The starting design is a 63-residue helical minibinder against a DUF1415 domain-containing protein from Simonsiella muelleri. All structures and binding outcomes here are computational predictions, and none comes from an assay.

Target: MIDDKLIMNNMEIWLDKAVIGLNLCPFAKAPRVKDQIRIAISHAKHLDGFLEDLDNEIQMLLHTPANELETTLLVHAELFDDFFIFNDMLDIAEAALVDNQAEGIIQIAPFHPKFQFADTEADDITNYTNRSPYPTLHLIREDSIAKATQAFPDAAVIFERNMSVLQEMGQDGWDKMAIPNVSGCPLHKEKP

Starting design: MKYIRIYYKFLLNKAREYRENGKSEEDFREYFEKIAPIFVDSEFNYLLRLLFSIVVYRVFRRR

The binder lays its first two helices across a hydrophobic patch bordered by acidic residues. Near its N-terminus, Y3 sits against target D48, L51, E52 and D55. On helix 1, I6 packs against target I92 and A95, Y7 against L47, D48 and L51, and F10 against D88, M89, D91 and I92. Binder K14 forms a salt bridge with target D88, which also accepts a hydrogen bond from binder Y31.

On helix 2, K34, I35 and I38 gather around target I85, while the backbone of I38 and F39 hydrogen-bonds to the target backbone at L47 and D48. Each variant is compared with its parent, the best design up to that point.

## Variant 1: Y3R

Swapping in Y3R is predicted to make the design a weaker binder. The tyrosine lies along target D48, L51 and E52 and hydrogen-bonds to D55 and the nearby backbone. Arginine instead forms salt bridges with target D55 and D99 and touches A96. Although its charge suits this acidic surface, the new pairings apparently do not repay the lost ring packing and backbone hydrogen bonds.

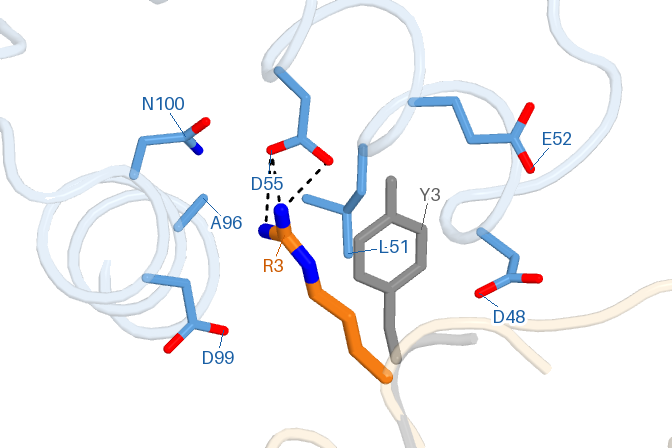
Y3R near target D48, L51, E52, D55 and D99, with the old side chain in gray, the new one in orange and target residues in blue. Only one of the repeated predictions is pictured each time, with dashes for its possible hydrogen bonds; the text counts only contacts that most of the models share.

## Variant 2: I6L/Y7I/K14T

The predicted outcome of I6L/Y7I/K14T is a large loss in binding. Binder L6 only grazes the target around I92 and A95. I7 keeps none of the tyrosine's contacts with target L47, D48 and L51, and T14 loses the salt bridge to target D88. The shorter side chains at 7 and 14 probably cannot reach their partners, though the mutations are not separated here.

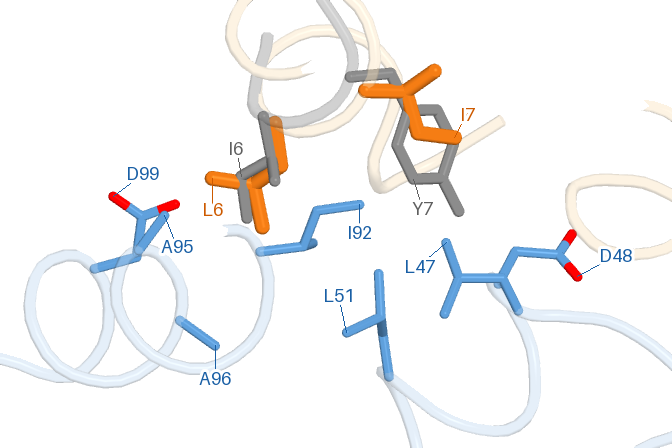
I6L and Y7I with target L47, D48, L51, I92 and A95.

## Variant 3: I6L/F39M/D41G/R61A

I6L/F39M/D41G/R61A tightens the binder's modelled hold on the target. L6 now packs against target A96 as well as I92 and A95. M39 touches the target more lightly than the phenylalanine, G41 only brushes target H46, and position 61 has no stable contact before or after. Binder Y7 gains target I92 but loses some contact with D48.

The fit of the leucine, or the removal of a negative charge near an acidic target, may help, but no single mutation can be credited. This variant becomes the parent.

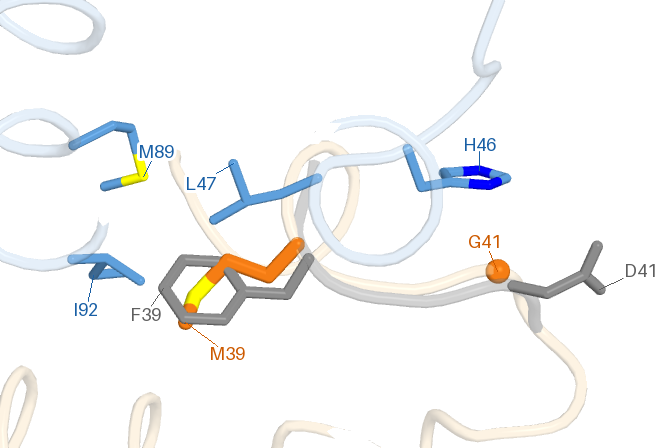
F39M and D41G with target H46, L47, M89 and I92.

## Variant 4: I35V

The I35V variant should bind about as well as the parent. Isoleucine touches target I85 and M89, whereas valine, one carbon smaller, keeps only I85. The extra reach seems to matter little, and the parent stays unchanged.

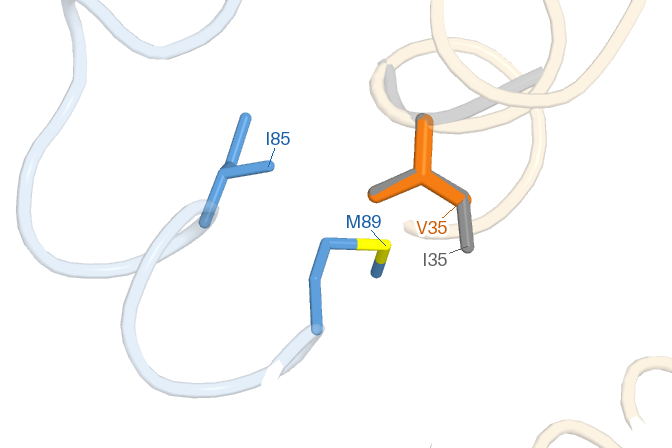
I35V beside target I85 and M89.

## Variant 5: K2R/K14I/Y31D/I38V

The K2R/K14I/Y31D/I38V variant is predicted to bind far worse. It has no reliable docked position, so only the parent's contacts can guide an explanation. There, binder K2 skims target E52, I38 packs against target L79 and I85, and K14 and Y31 both engage target D88. Removing both partners of D88 and putting another carboxylate nearby is a plausible cause.

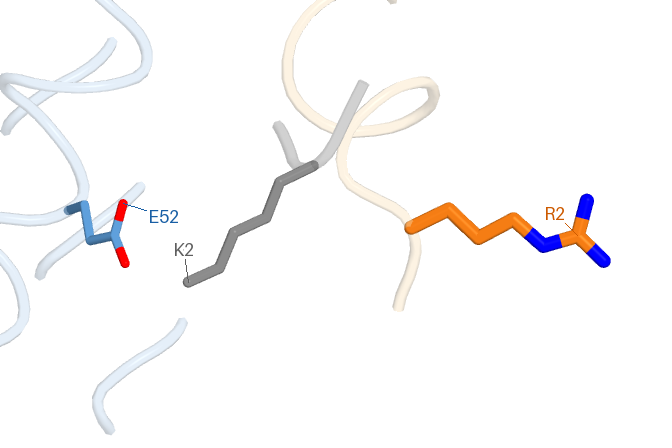
K2R near target E52, with the variant laid onto the parent's pose.

## Variant 6: Y31N

With Y31N, predicted affinity falls sharply, and the binder's placement becomes uncertain. Asparagine can donate a hydrogen bond, but it is probably too short to replace the tyrosine's bond to target D88. The ring may also help support the binder's own helices. This single change shows how much the parent depends on Y31.

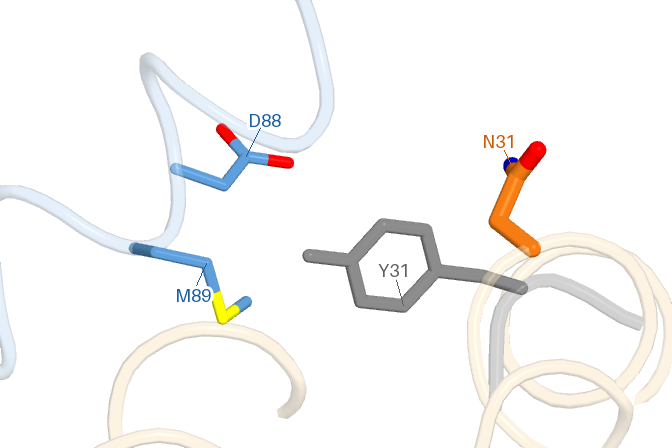
Y31N near target D88 and M89, with the variant laid onto the parent's pose.

## Variant 7: K2R/Y3R/L6N

Introducing K2R/Y3R/L6N is expected to weaken binding. Binder R2 forms salt bridges with target D55 and D99, and R3 with target D48 and E52, but the hydrogen bonds of Y3 are gone. N6 hydrogen-bonds to target D99 and keeps A95 while giving up I92 and A96. As with Y3R alone, added charge pairs seem a poor trade for a close fit, perhaps because water competes for exposed charges.

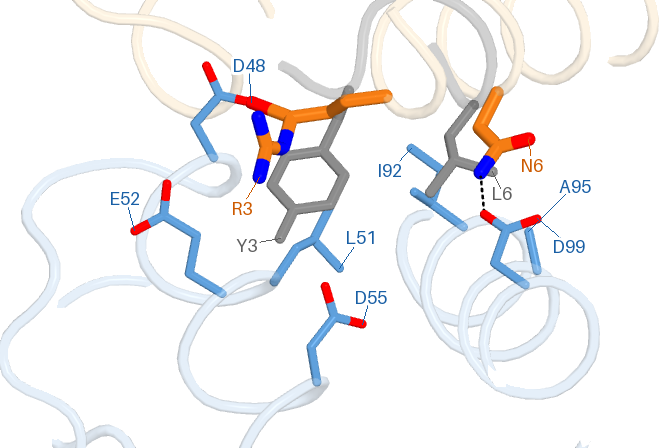
Y3R and L6N with target D48, L51, E52, D55, I92, A95 and D99.

## Variant 8: I38L

The computed outcome of I38L is essentially no change in binding. Leucine keeps the backbone hydrogen bond to target L47 and the packing against I85, but loses L79. A backbone bond does not require one particular side chain, which may explain why a similar aliphatic residue serves. The parent keeps I38.

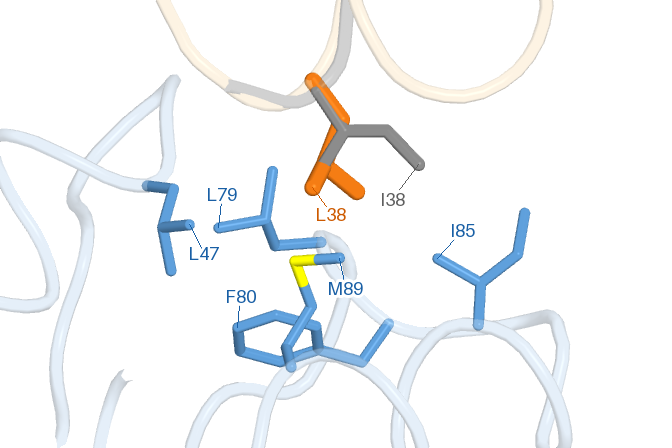
I38L with target L47, L79, I85 and M89.

## Variant 9: L6M/F10Y/I38V

L6M/F10Y/I38V leaves the predicted hold on the target much looser. Binder M6 trades target A96 for L51, Y10 loses its packing against target D88, and V38 keeps target L79 but no longer reaches I85. These modest shifts do not clearly account for so large a drop. One possibility is that the added hydroxyl at position 10 fits poorly in a partly hydrophobic site.

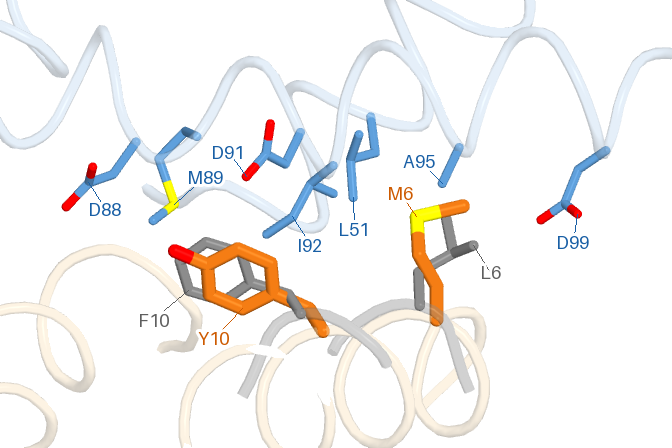
L6M and F10Y with target L51, D88, M89, D91, I92 and A95.

## Variant 10: Y3N/V40I/F44P

The Y3N/V40I/F44P variant should bind far less tightly than the parent. N3 hydrogen-bonds to target D48 and touches L51, but loses the tyrosine's links to E52 and D55. Binder L6 also slips off target A96. Positions 40 and 44 have little target contact either way, so the missing ring is a likely contributor, although proline could also disturb helix 3.

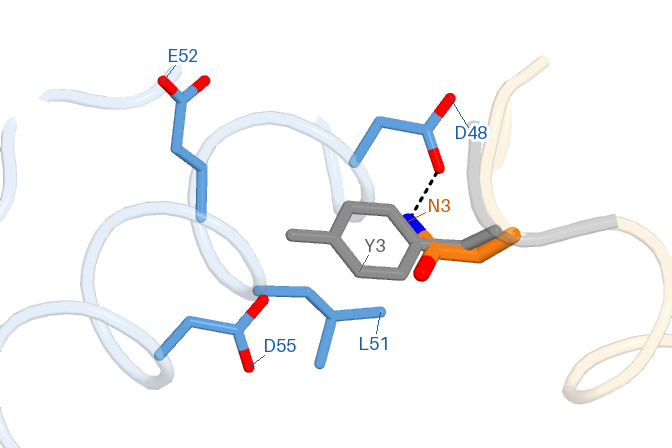
Y3N with target D48, L51, E52 and D55.

## Variant 11: Y3F/I38H/V40F/F44Y

The Y3F/I38H/V40F/F44Y variant binds much worse in the prediction. F3 preserves the ring packing on target D48, L51 and E52, but has no hydroxyl to form the tyrosine's hydrogen bonds. H38 keeps its backbone bond and loses target L79, F40 packs against target D48, and Y44 remains peripheral. The result fits a role for the Y3 hydroxyl, but a polar histidine beside target I85 could also be costly.

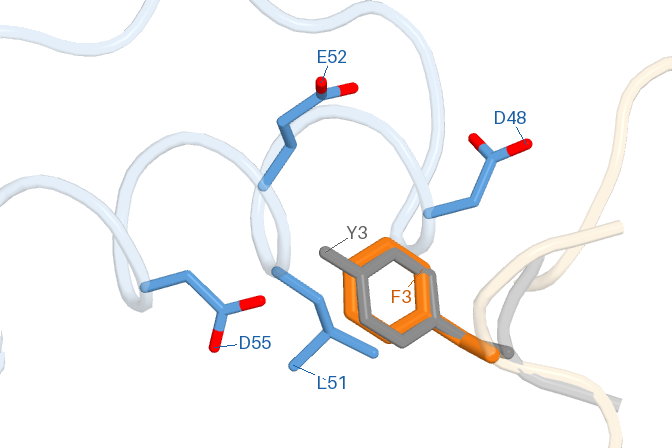
Y3F with target D48, L51, E52 and D55.

## Variant 12: F10R

With F10R, computed affinity drops steeply. Arginine forms salt bridges with target D88 and D91 and still touches I92, but loses M89. Binder Y31 also loses its hydrogen bond to target D88, and L6 its contact with target A96. Despite the neighbouring acids, this site appears to need a hydrophobic ring, and arginine may compete with Y31 for D88.

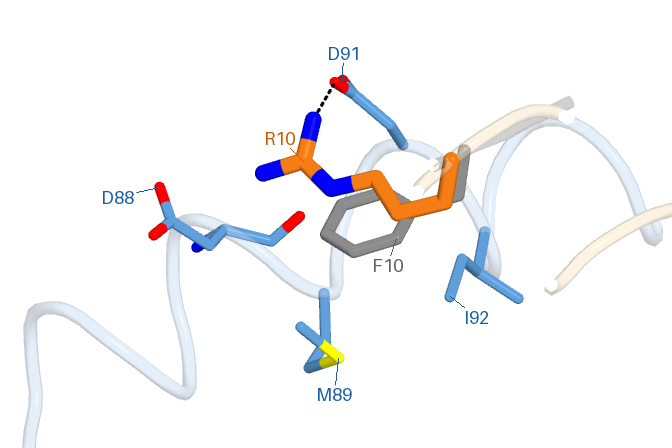
F10R with target D88, M89, D91 and I92.

## Variant 13: Y3K/Y7L/M39N/G41D

Swapping in Y3K/Y7L/M39N/G41D is predicted to give a far weaker binder, and no dependable binding mode emerges. In the parent, Y3 and Y7 pack and hydrogen-bond along the target stretch from L47 to D55, while M39 and G41 make only light contact. Losing both tyrosines probably strips that side of the interface, though the other mutations may contribute.

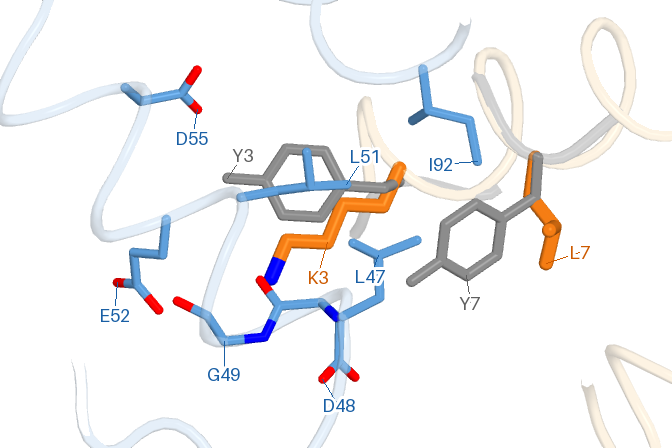
Y3K and Y7L near target L47, D48, L51, E52, D55 and I92, with the variant laid onto the parent's pose.

## Variant 14: I35L/I38D/M39R

The modelled outcome of I35L/I38D/M39R is a large loss, with the docking left unresolved. The parent's I35 and I38 cover target I85, M89 and L79, and its M39 lies near target L47 and I92. Charged side chains at 38 and 39 would have to shed water against this hydrophobic surface, which may explain the result.

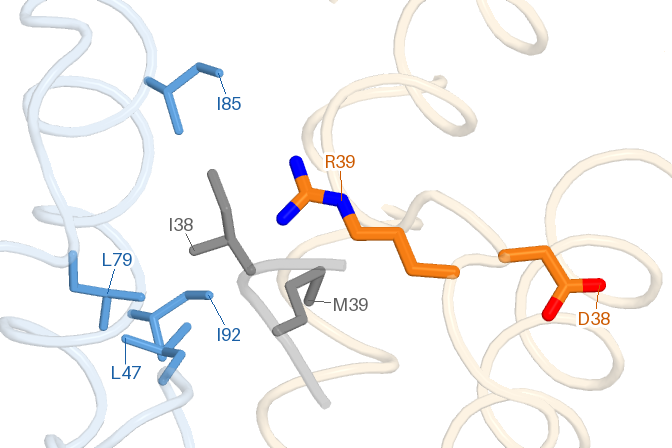
I38D and M39R near target L47, L79, I85 and I92, with the variant laid onto the parent's pose.

## Variant 15: F10N/K14L/Y31F/M39E

F10N/K14L/Y31F/M39E greatly loosens the predicted hold, and the complex cannot be modelled with confidence. The mutations remove the ring that packs against target M89 and I92, along with the charge and hydroxyl that engage target D88. They also put a carboxylate near target D48. Any of these changes could contribute.

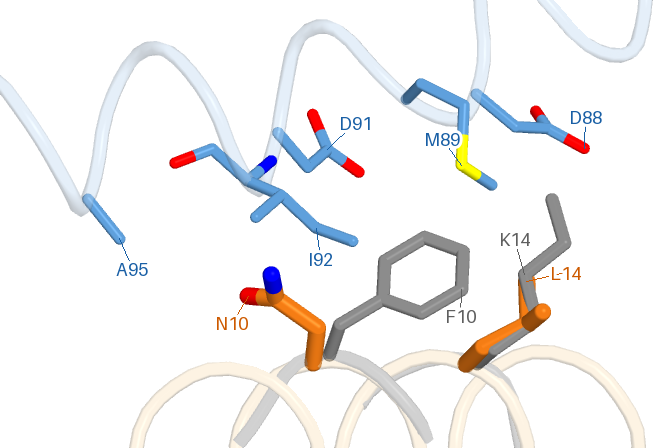
F10N and K14L near target D88, M89, D91 and I92, with the variant laid onto the parent's pose.

## Variant 16: N45L

The N45L variant should bind more tightly than the parent. Neither side chain at this helix 3 position makes lasting contact with the target, so the contacts do not explain the gain. Leucine favors a helix more than asparagine does and may steady the binder's fold. N45L is carried forward.

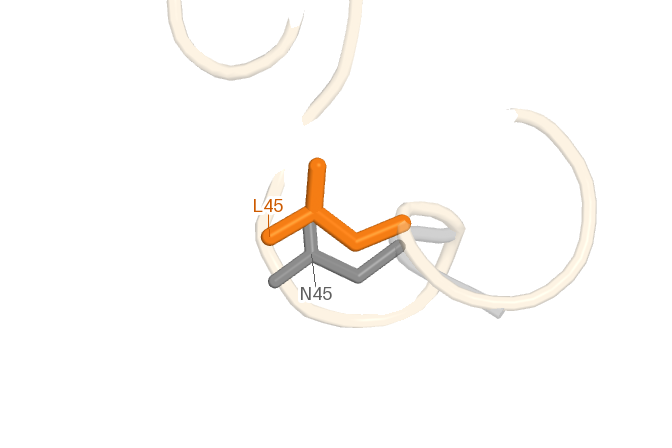
N45L, with no target residue close enough to be drawn.

## Variant 17: I4R/F44D/I54R

The I4R/F44D/I54R variant is predicted to bind better. Positions 4 and 54 have no stable target contact before or after. Binder F44 only brushes target D48, and D44 puts a like charge near it, which would normally be unfavorable. The contacts therefore offer no explanation, although a more polar surface or greater net positive charge might help. All three mutations pass into the new parent.

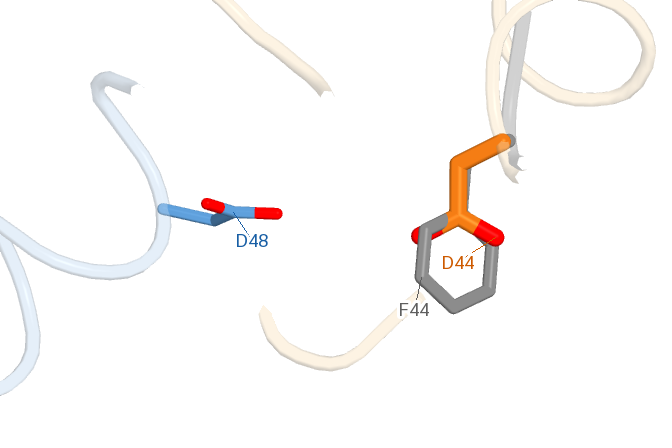
F44D beside target D48.

## Variant 18: L6W/F10Y/I35L/P37L

With L6W/F10Y/I35L/P37L, predicted affinity falls a long way. W6 adds contact with target L51 and a hydrogen bond to D99, but Y10 trades target M89 for D91. Binder L35 moves from target I85 to M89, I38 also loses I85, and L37 only grazes target H46. The bulky tryptophan may shift the binder, or uncovering I85 may be the cost. Both variants containing F10Y fare badly, but neither isolates it.

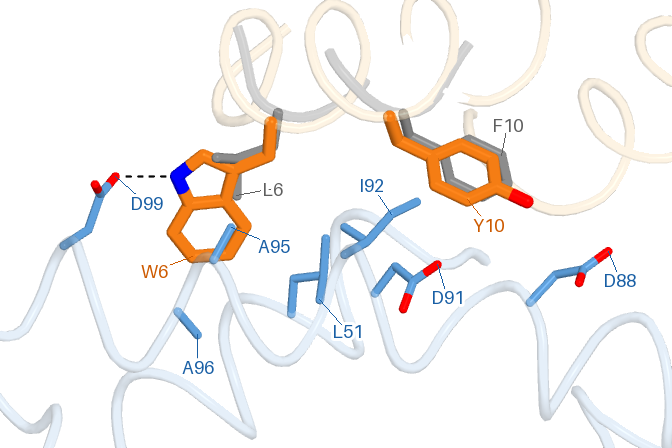
L6W and F10Y with target L51, D88, D91, I92, A95, A96 and D99.

## The final design

The best design is variant 17, which carries I4R/I6L/F39M/D41G/F44D/N45L/I54R/R61A relative to the start. It is predicted to bind far better than the starting design, and its interface is modelled with confidence. Most of the original contacts remain, and binder R5 now forms a salt bridge with target D99.

Final design: MKYRRLYYKFLLNKAREYRENGKSEEDFREYFEKIAPIMVGSEDLYLLRLLFSRVVYRVFARR

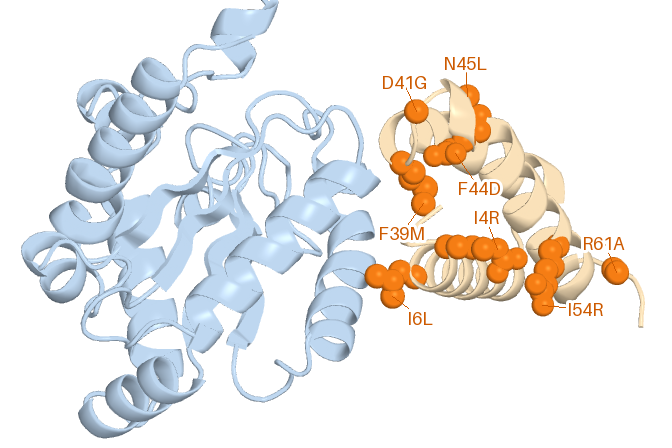
The final complex, with the target in pale blue, the binder in pale orange and side chains that differ from the start as orange spheres.

## What this target wants

The predictions favor aromatic and aliphatic side chains over the target's hydrophobic patch, with hydrogen bond donors reaching its acidic rim. The clearest cases are binder Y3 against target L51, E52 and D55, F10 against target M89 and I92, and Y31 at target D88. A single substitution at any of these lowers predicted binding. Y7 near target L47 and K14 at target D88 also look worth keeping, though they change only in combination with other mutations.

Medium-sized aliphatic residues suit binder position 6, over target I92, A95 and A96, and positions 35 and 38, around target I85. Valine at 35 and leucine at 38 are each tolerated. The final design also retains the backbone hydrogen bonds from positions 38 and 39 to target L47 and D48.

The predictions argue against trading the rings at 3 and 10 for salt bridges or shortening Y31 and, less directly, against placing charges at 38 and 39. With the central contacts intact, they favor exploring positions off the interface, as N45L shows.